Researcher: How does a small helical protein grip a site made largely of greasy side chains and bare glycine backbone, with only a few charges to pair with? The target is the PTS sugar transporter subunit IIB from Actinomycetes.

Target sequence: MKIITVCTMGIGTSILLKMNVEKVLDQLGLSGSVEASDLGSARGASQSADLIMTNAEMARALSDVAVPVAVVHNFMDTEEIARALREAARQ

Starting minibinder: PSRMEFAISFKRVERKVVRRGEKLGFSKRSIDLFKDVMDDMFEKNYDLVVNMSDDRLEIAMFEIFLVIKDYNDN

Modeller: The binder lays its second and third helices against the target's helical stretch from I11 to K23 and its loop from N74 to D77. Every structure and outcome here is computed, with no experiment to confirm it. Each variant is compared with the template, meaning the best design so far.

Researcher: True or false: with I68W, the binder is predicted to bind less well than the template.

Modeller: True, far less well. I68, on the binder's third helix, rests against target M76. Tryptophan still reaches that methionine, but binder L33 loses touch with it, which suggests that the large ring crowds the packing there.

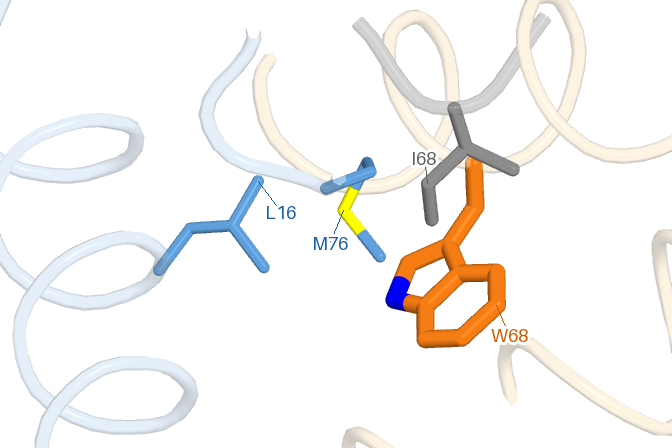
I68W beside target L16 and M76, with the old side chain in gray, the new one in orange and target residues in blue. Only one of the repeated predictions is pictured each time, with dashes for its possible hydrogen bonds; a bond that most other predictions lack is treated as absent in the text.

Researcher: I only have budget for variants that improve predicted binding. Does L48V qualify?

Modeller: It doesn't; predicted binding is flat. L48, on the binder's second helix, touches target I15 and K18. The shorter valine keeps only I15, so the contact with the lysine seems dispensable.

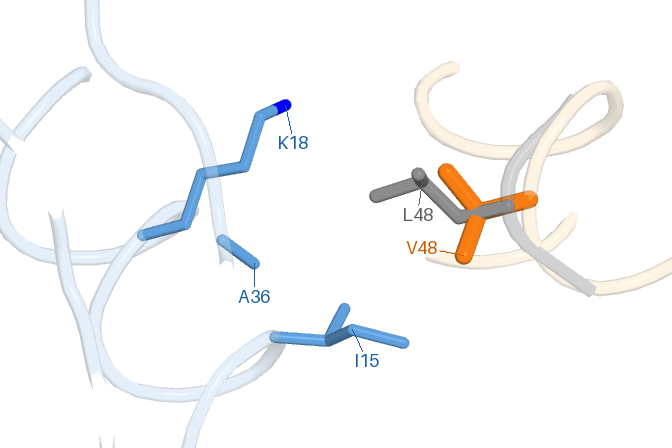
L48V with target I15, K18 and A36.

Researcher: Evaluate V67N: better binder, worse binder, or equivalent?

Modeller: Worse, by prediction. Valine and asparagine both lie against target L16 from the third helix. The contact survives, but a polar amide is probably a poorer partner for leucine's hydrocarbon.

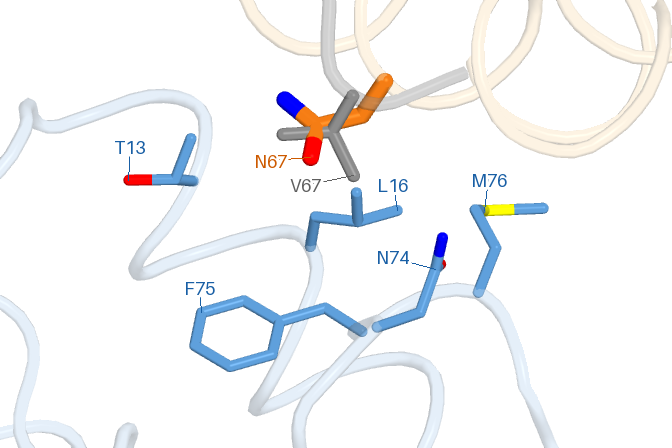
V67N with target T13, L16 and N74 to M76.

Researcher: True or false: M41L weakens predicted binding.

Modeller: False; it is predicted to bind better, and this variant becomes the template. On the second helix, methionine spans target I15 and M19, whereas leucine meets only M19. Binder N45 gives up a hydrogen bond to target K18 and gains contact with M19, while binder E63 reaches target G10 and hydrogen bonds to the backbone of I11. The less flexible leucine may help both helices settle.

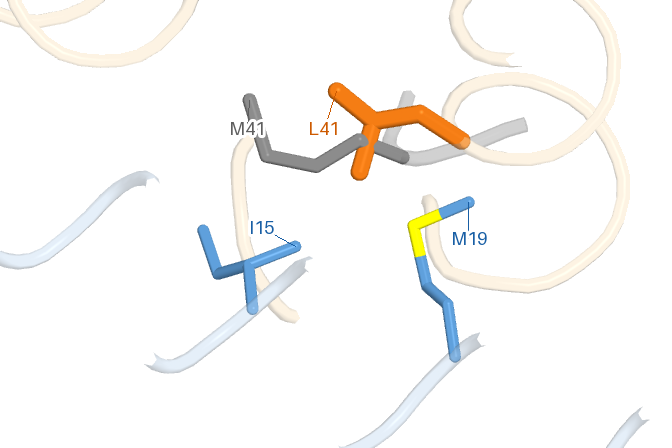
M41L with target I15 and M19.

Researcher: Does N45A earn a place in my budget?

Modeller: It does; predicted binding goes up, so the template now carries M41L and N45A. The second-helix asparagine leans on target M19, while alanine only grazes I15 and M19. Binder D40 and K44 now close against that methionine. Removing the amide plausibly lets the helix sit more snugly on this nonpolar patch.

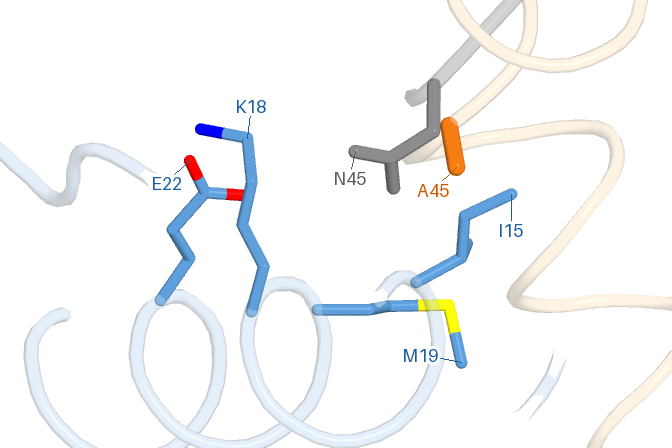
N45A with target I15, K18, M19 and E22.

Researcher: Is I68V better, worse, or equivalent?

Modeller: Equivalent in predicted binding, so I68 stays. Valine preserves isoleucine's contact with target M76, and a branched hydrocarbon one carbon smaller appears sufficient.

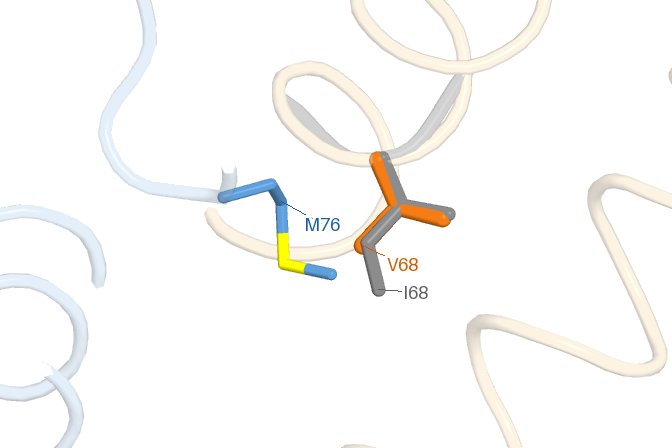
I68V with target M76.

Researcher: True or false: with L48I, modelled binding falls below the template's.

Modeller: False; it is expected to bind just as well, and the template keeps L48. Like valine, isoleucine holds on to target I15 and lets go of K18. The exact shape of this aliphatic side chain seems to matter little.

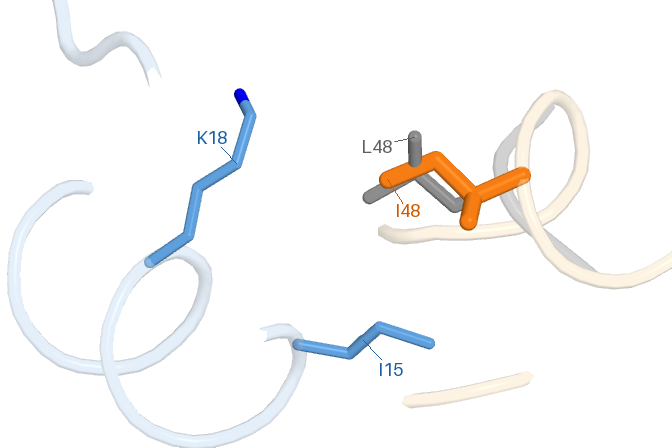
L48I with target I15 and K18.

Researcher: If I pay only for gains, does I64T qualify?

Modeller: It doesn't; predicted binding drops steeply. I64, on the binder's third helix, covers target G12 and L16. Threonine still touches L16 and hydrogen bonds to the G12 backbone, but binder D40 and K44 leave target M19, and binder E63 leaves target G10. The new bond apparently cannot replace a close hydrophobic fit.

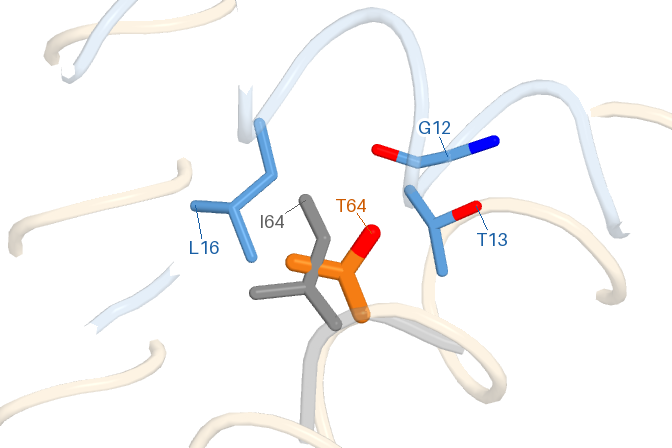
I64T with target G12, T13 and L16.

Researcher: Evaluate V67T: better, worse, or equivalent?

Modeller: Equivalent, as modelled, so V67 stays. Both residues touch target L16 and hydrogen bond through their own backbone to target N74. Threonine has nearly valine's shape, which may explain why it is tolerated where asparagine, also polar, carries a cost.

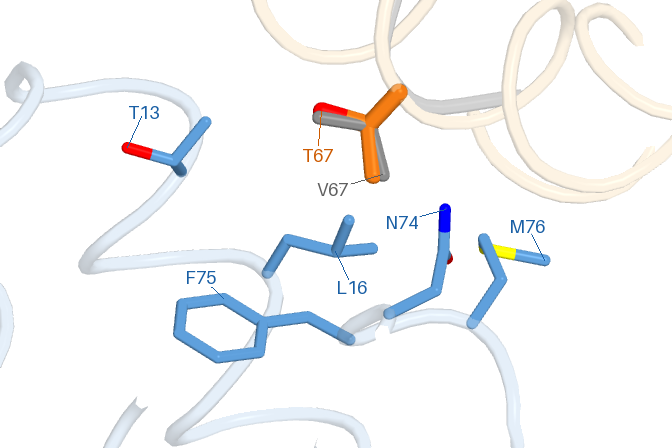
V67T with target T13, L16 and N74 to M76.

Researcher: True or false: I68F is expected to loosen binding.

Modeller: True, and the predicted loss is large. Phenylalanine keeps target M76 and adds L16, but binder V37 parts from M76, and binder D40 and K44 from target M19. As with tryptophan, an aromatic ring seems too bulky for this position.

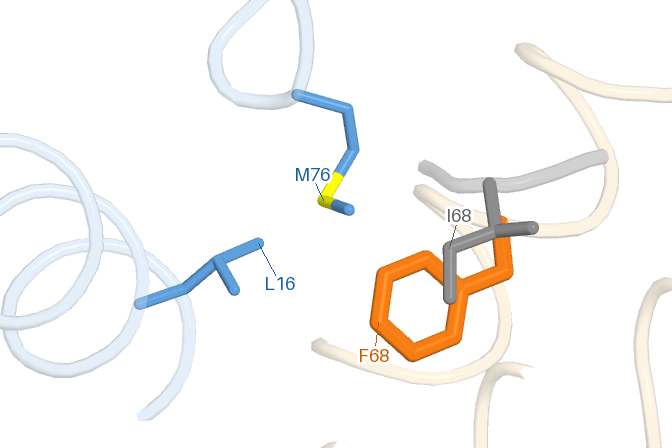
I68F with target L16 and M76.

Researcher: Is R56K an improvement I should budget for?

Modeller: No; computed binding is level. Neither arginine nor lysine makes a lasting contact with the target from this third-helix position, and the mutation preserves the positive charge.

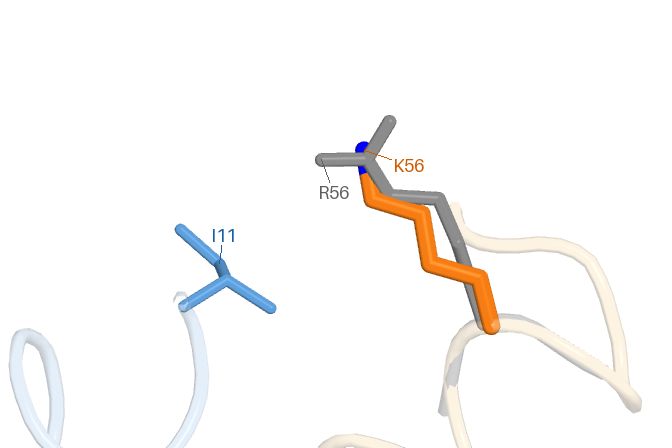
R56K with target I11.

Researcher: How does I64L rate: better, worse, or equivalent?

Modeller: Far worse in predicted binding. Isoleucine fits against target G12 and L16, but the leucine variant has no reliable placement on the target, so there are no new contacts to explain the result. Moving the branch one carbon outward may spoil a tight fit.

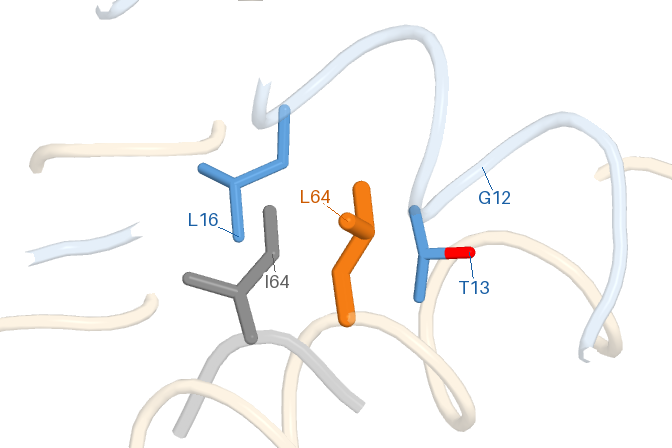
I64L with target G12, T13 and L16.

Researcher: True or false: with V67K, the binder no longer matches the template's predicted binding.

Modeller: True, by a wide margin. Lysine touches target T13 as well as L16, but the backbone hydrogen bond to target N74 disappears. Binder V37 also loses target M76, and binder D40 and K44 lose target M19. A long, charged side chain is probably hard to house in this largely nonpolar space.

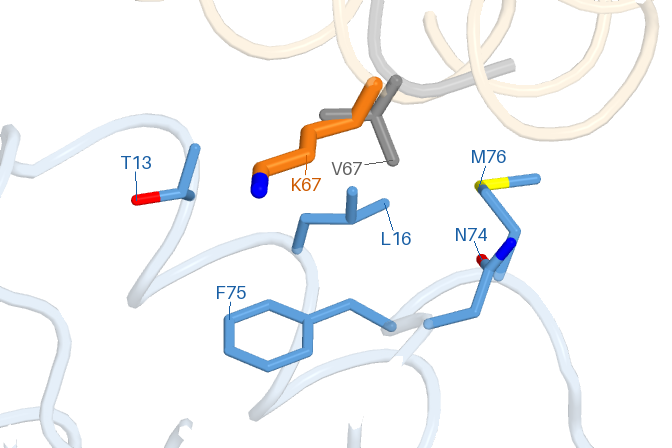
V67K with target T13, L16 and N74 to M76.

Researcher: Does V67Y qualify for the budget?

Modeller: It doesn't; modelled binding falls sharply. Tyrosine keeps target L16, adds M9, T13, F75 and M76, and hydrogen bonds to the F75 backbone. However, the bond to target N74 goes, and binder Y71 comes off target D77. The ring may gain its contacts by wedging the interface out of its preferred arrangement.

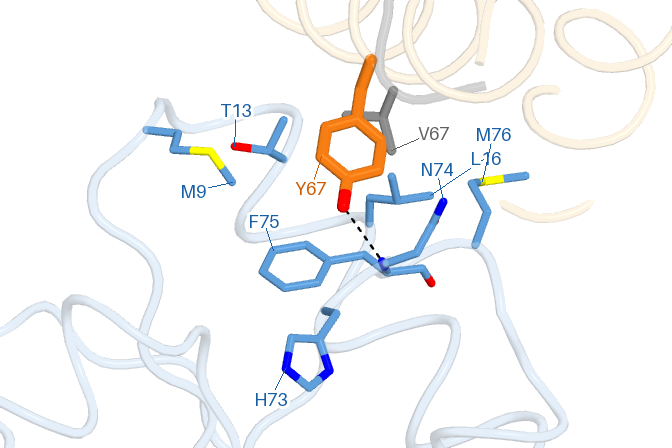
V67Y with target M9, T13, L16 and H73 to M76.

Researcher: Evaluate Y71S: stronger, weaker, or equivalent?

Modeller: Much weaker, by prediction. Y71, late in the binder's third helix, lies across target N74, M76 and D77. Serine hydrogen bonds to N74 and touches M76 but misses D77. Binder V37 loses target M76 too, and binder D40 and K44 lose target M19. The loop seems to need the broad cover that tyrosine provides.

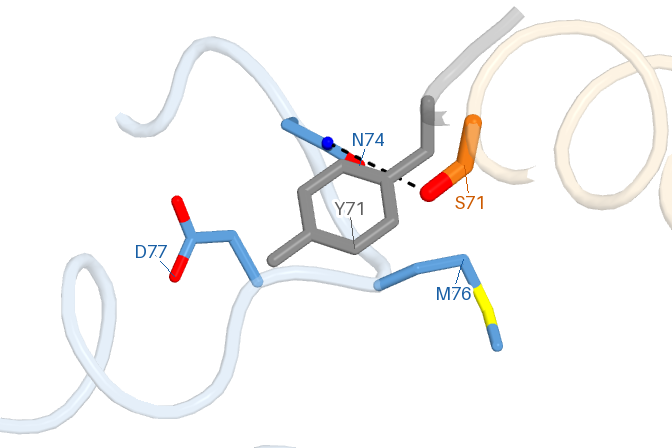
Y71S with target N74, M76 and D77.

Researcher: True or false: L41N lowers predicted affinity.

Modeller: True, greatly. Asparagine still meets target M19, as leucine does, but binder D40 and K44 no longer do, and binder V67 loses its backbone bond to target N74. Since the two side chains are of broadly similar shape, polarity against the methionine is the likely problem.

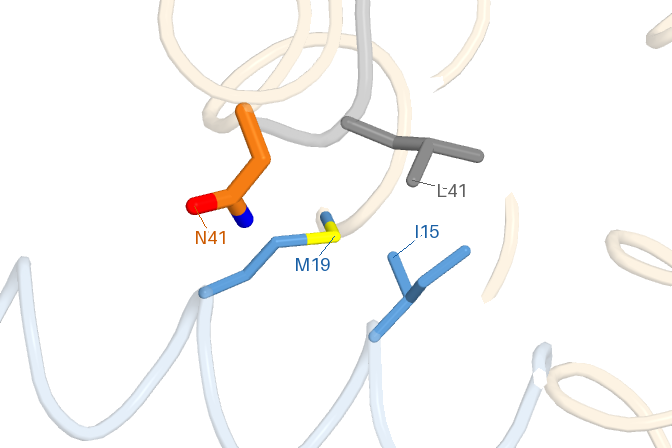
L41N with target I15 and M19.

Researcher: Would A60L make the cut as an improvement?

Modeller: It wouldn't; expected binding goes far down. A60, on the binder's third helix, only brushes target I11 and G12. Leucine presses on G12, while binder E63 loses target G10 and binder D40 and K44 lose target M19. Alanine's small size probably lets the helix approach the target's backbone.

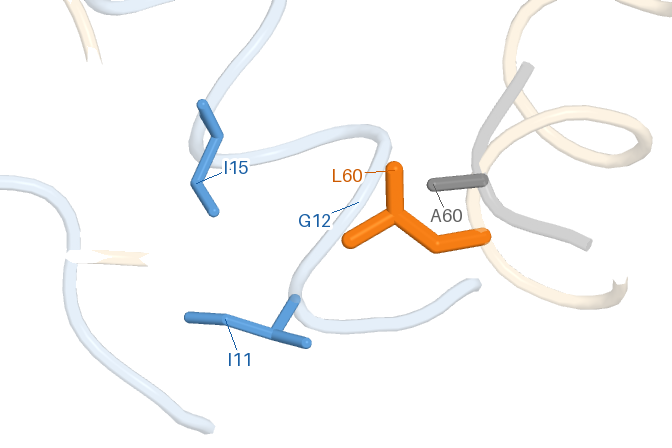
A60L with target I11, G12 and I15.

Researcher: Is E63S a better binder, a worse one, or equivalent?

Modeller: Equivalent, as predicted, so E63 stays. This third-helix glutamate lies against target G10 and G12 and hydrogen bonds to the backbone of I11 and G12. Serine merely skims target M9 and T13. Binder D40 and K44 also leave target M19, and D40 loses its salt bridge to target K23. The contacts don't explain why so much can go without cost. The result also cautions against blaming other variants' declines on the lost D40 and K44 contacts alone.

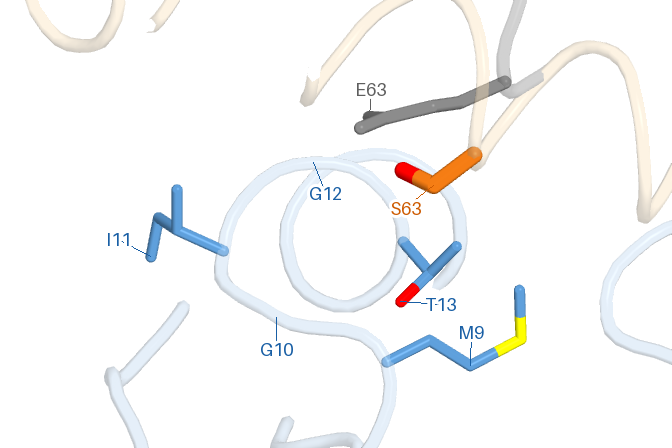
E63S with target M9, G10, I11, G12 and T13.

Researcher: Which design comes out best overall?

Modeller: The one carrying M41L and N45A. It is predicted to bind far better than the start, and its interface is modelled with confidence.

Best design: PSRMEFAISFKRVERKVVRRGEKLGFSKRSIDLFKDVMDDLFEKAYDLVVNMSDDRLEIAMFEIFLVIKDYNDN

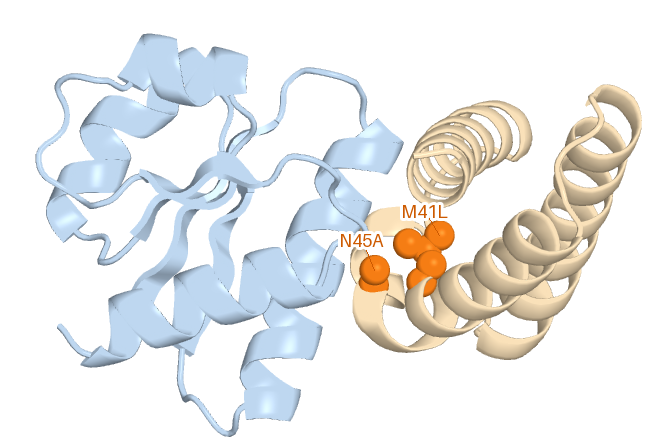
The whole final complex, with the target in pale blue, the binder in pale orange and the mutated L41 and A45 side chains as orange spheres.

Researcher: So what does this target want from a binder?

Modeller: The predictions favor nonpolar side chains sized closely to their space. On the binder's second helix, that means leucine at 41 against target M19, with a small alanine nearby at 45. Leucine, isoleucine or valine can serve at 48, against target I15.

On the third helix, they favor alanine at 60 and isoleucine at 64 by target G12, valine or threonine at 67 against target L16, isoleucine or valine at 68 against target M76, and tyrosine at 71 across the target's loop. The polar contacts of binder E63 appear optional.

They disfavor extra bulk at 60, aromatic rings at 67 or 68, lysine at 67, asparagine at 41 or 67, serine at 71, and threonine or even leucine at 64. At this site, predicted binding seems to depend more on fit than on added contacts or hydrogen bonds.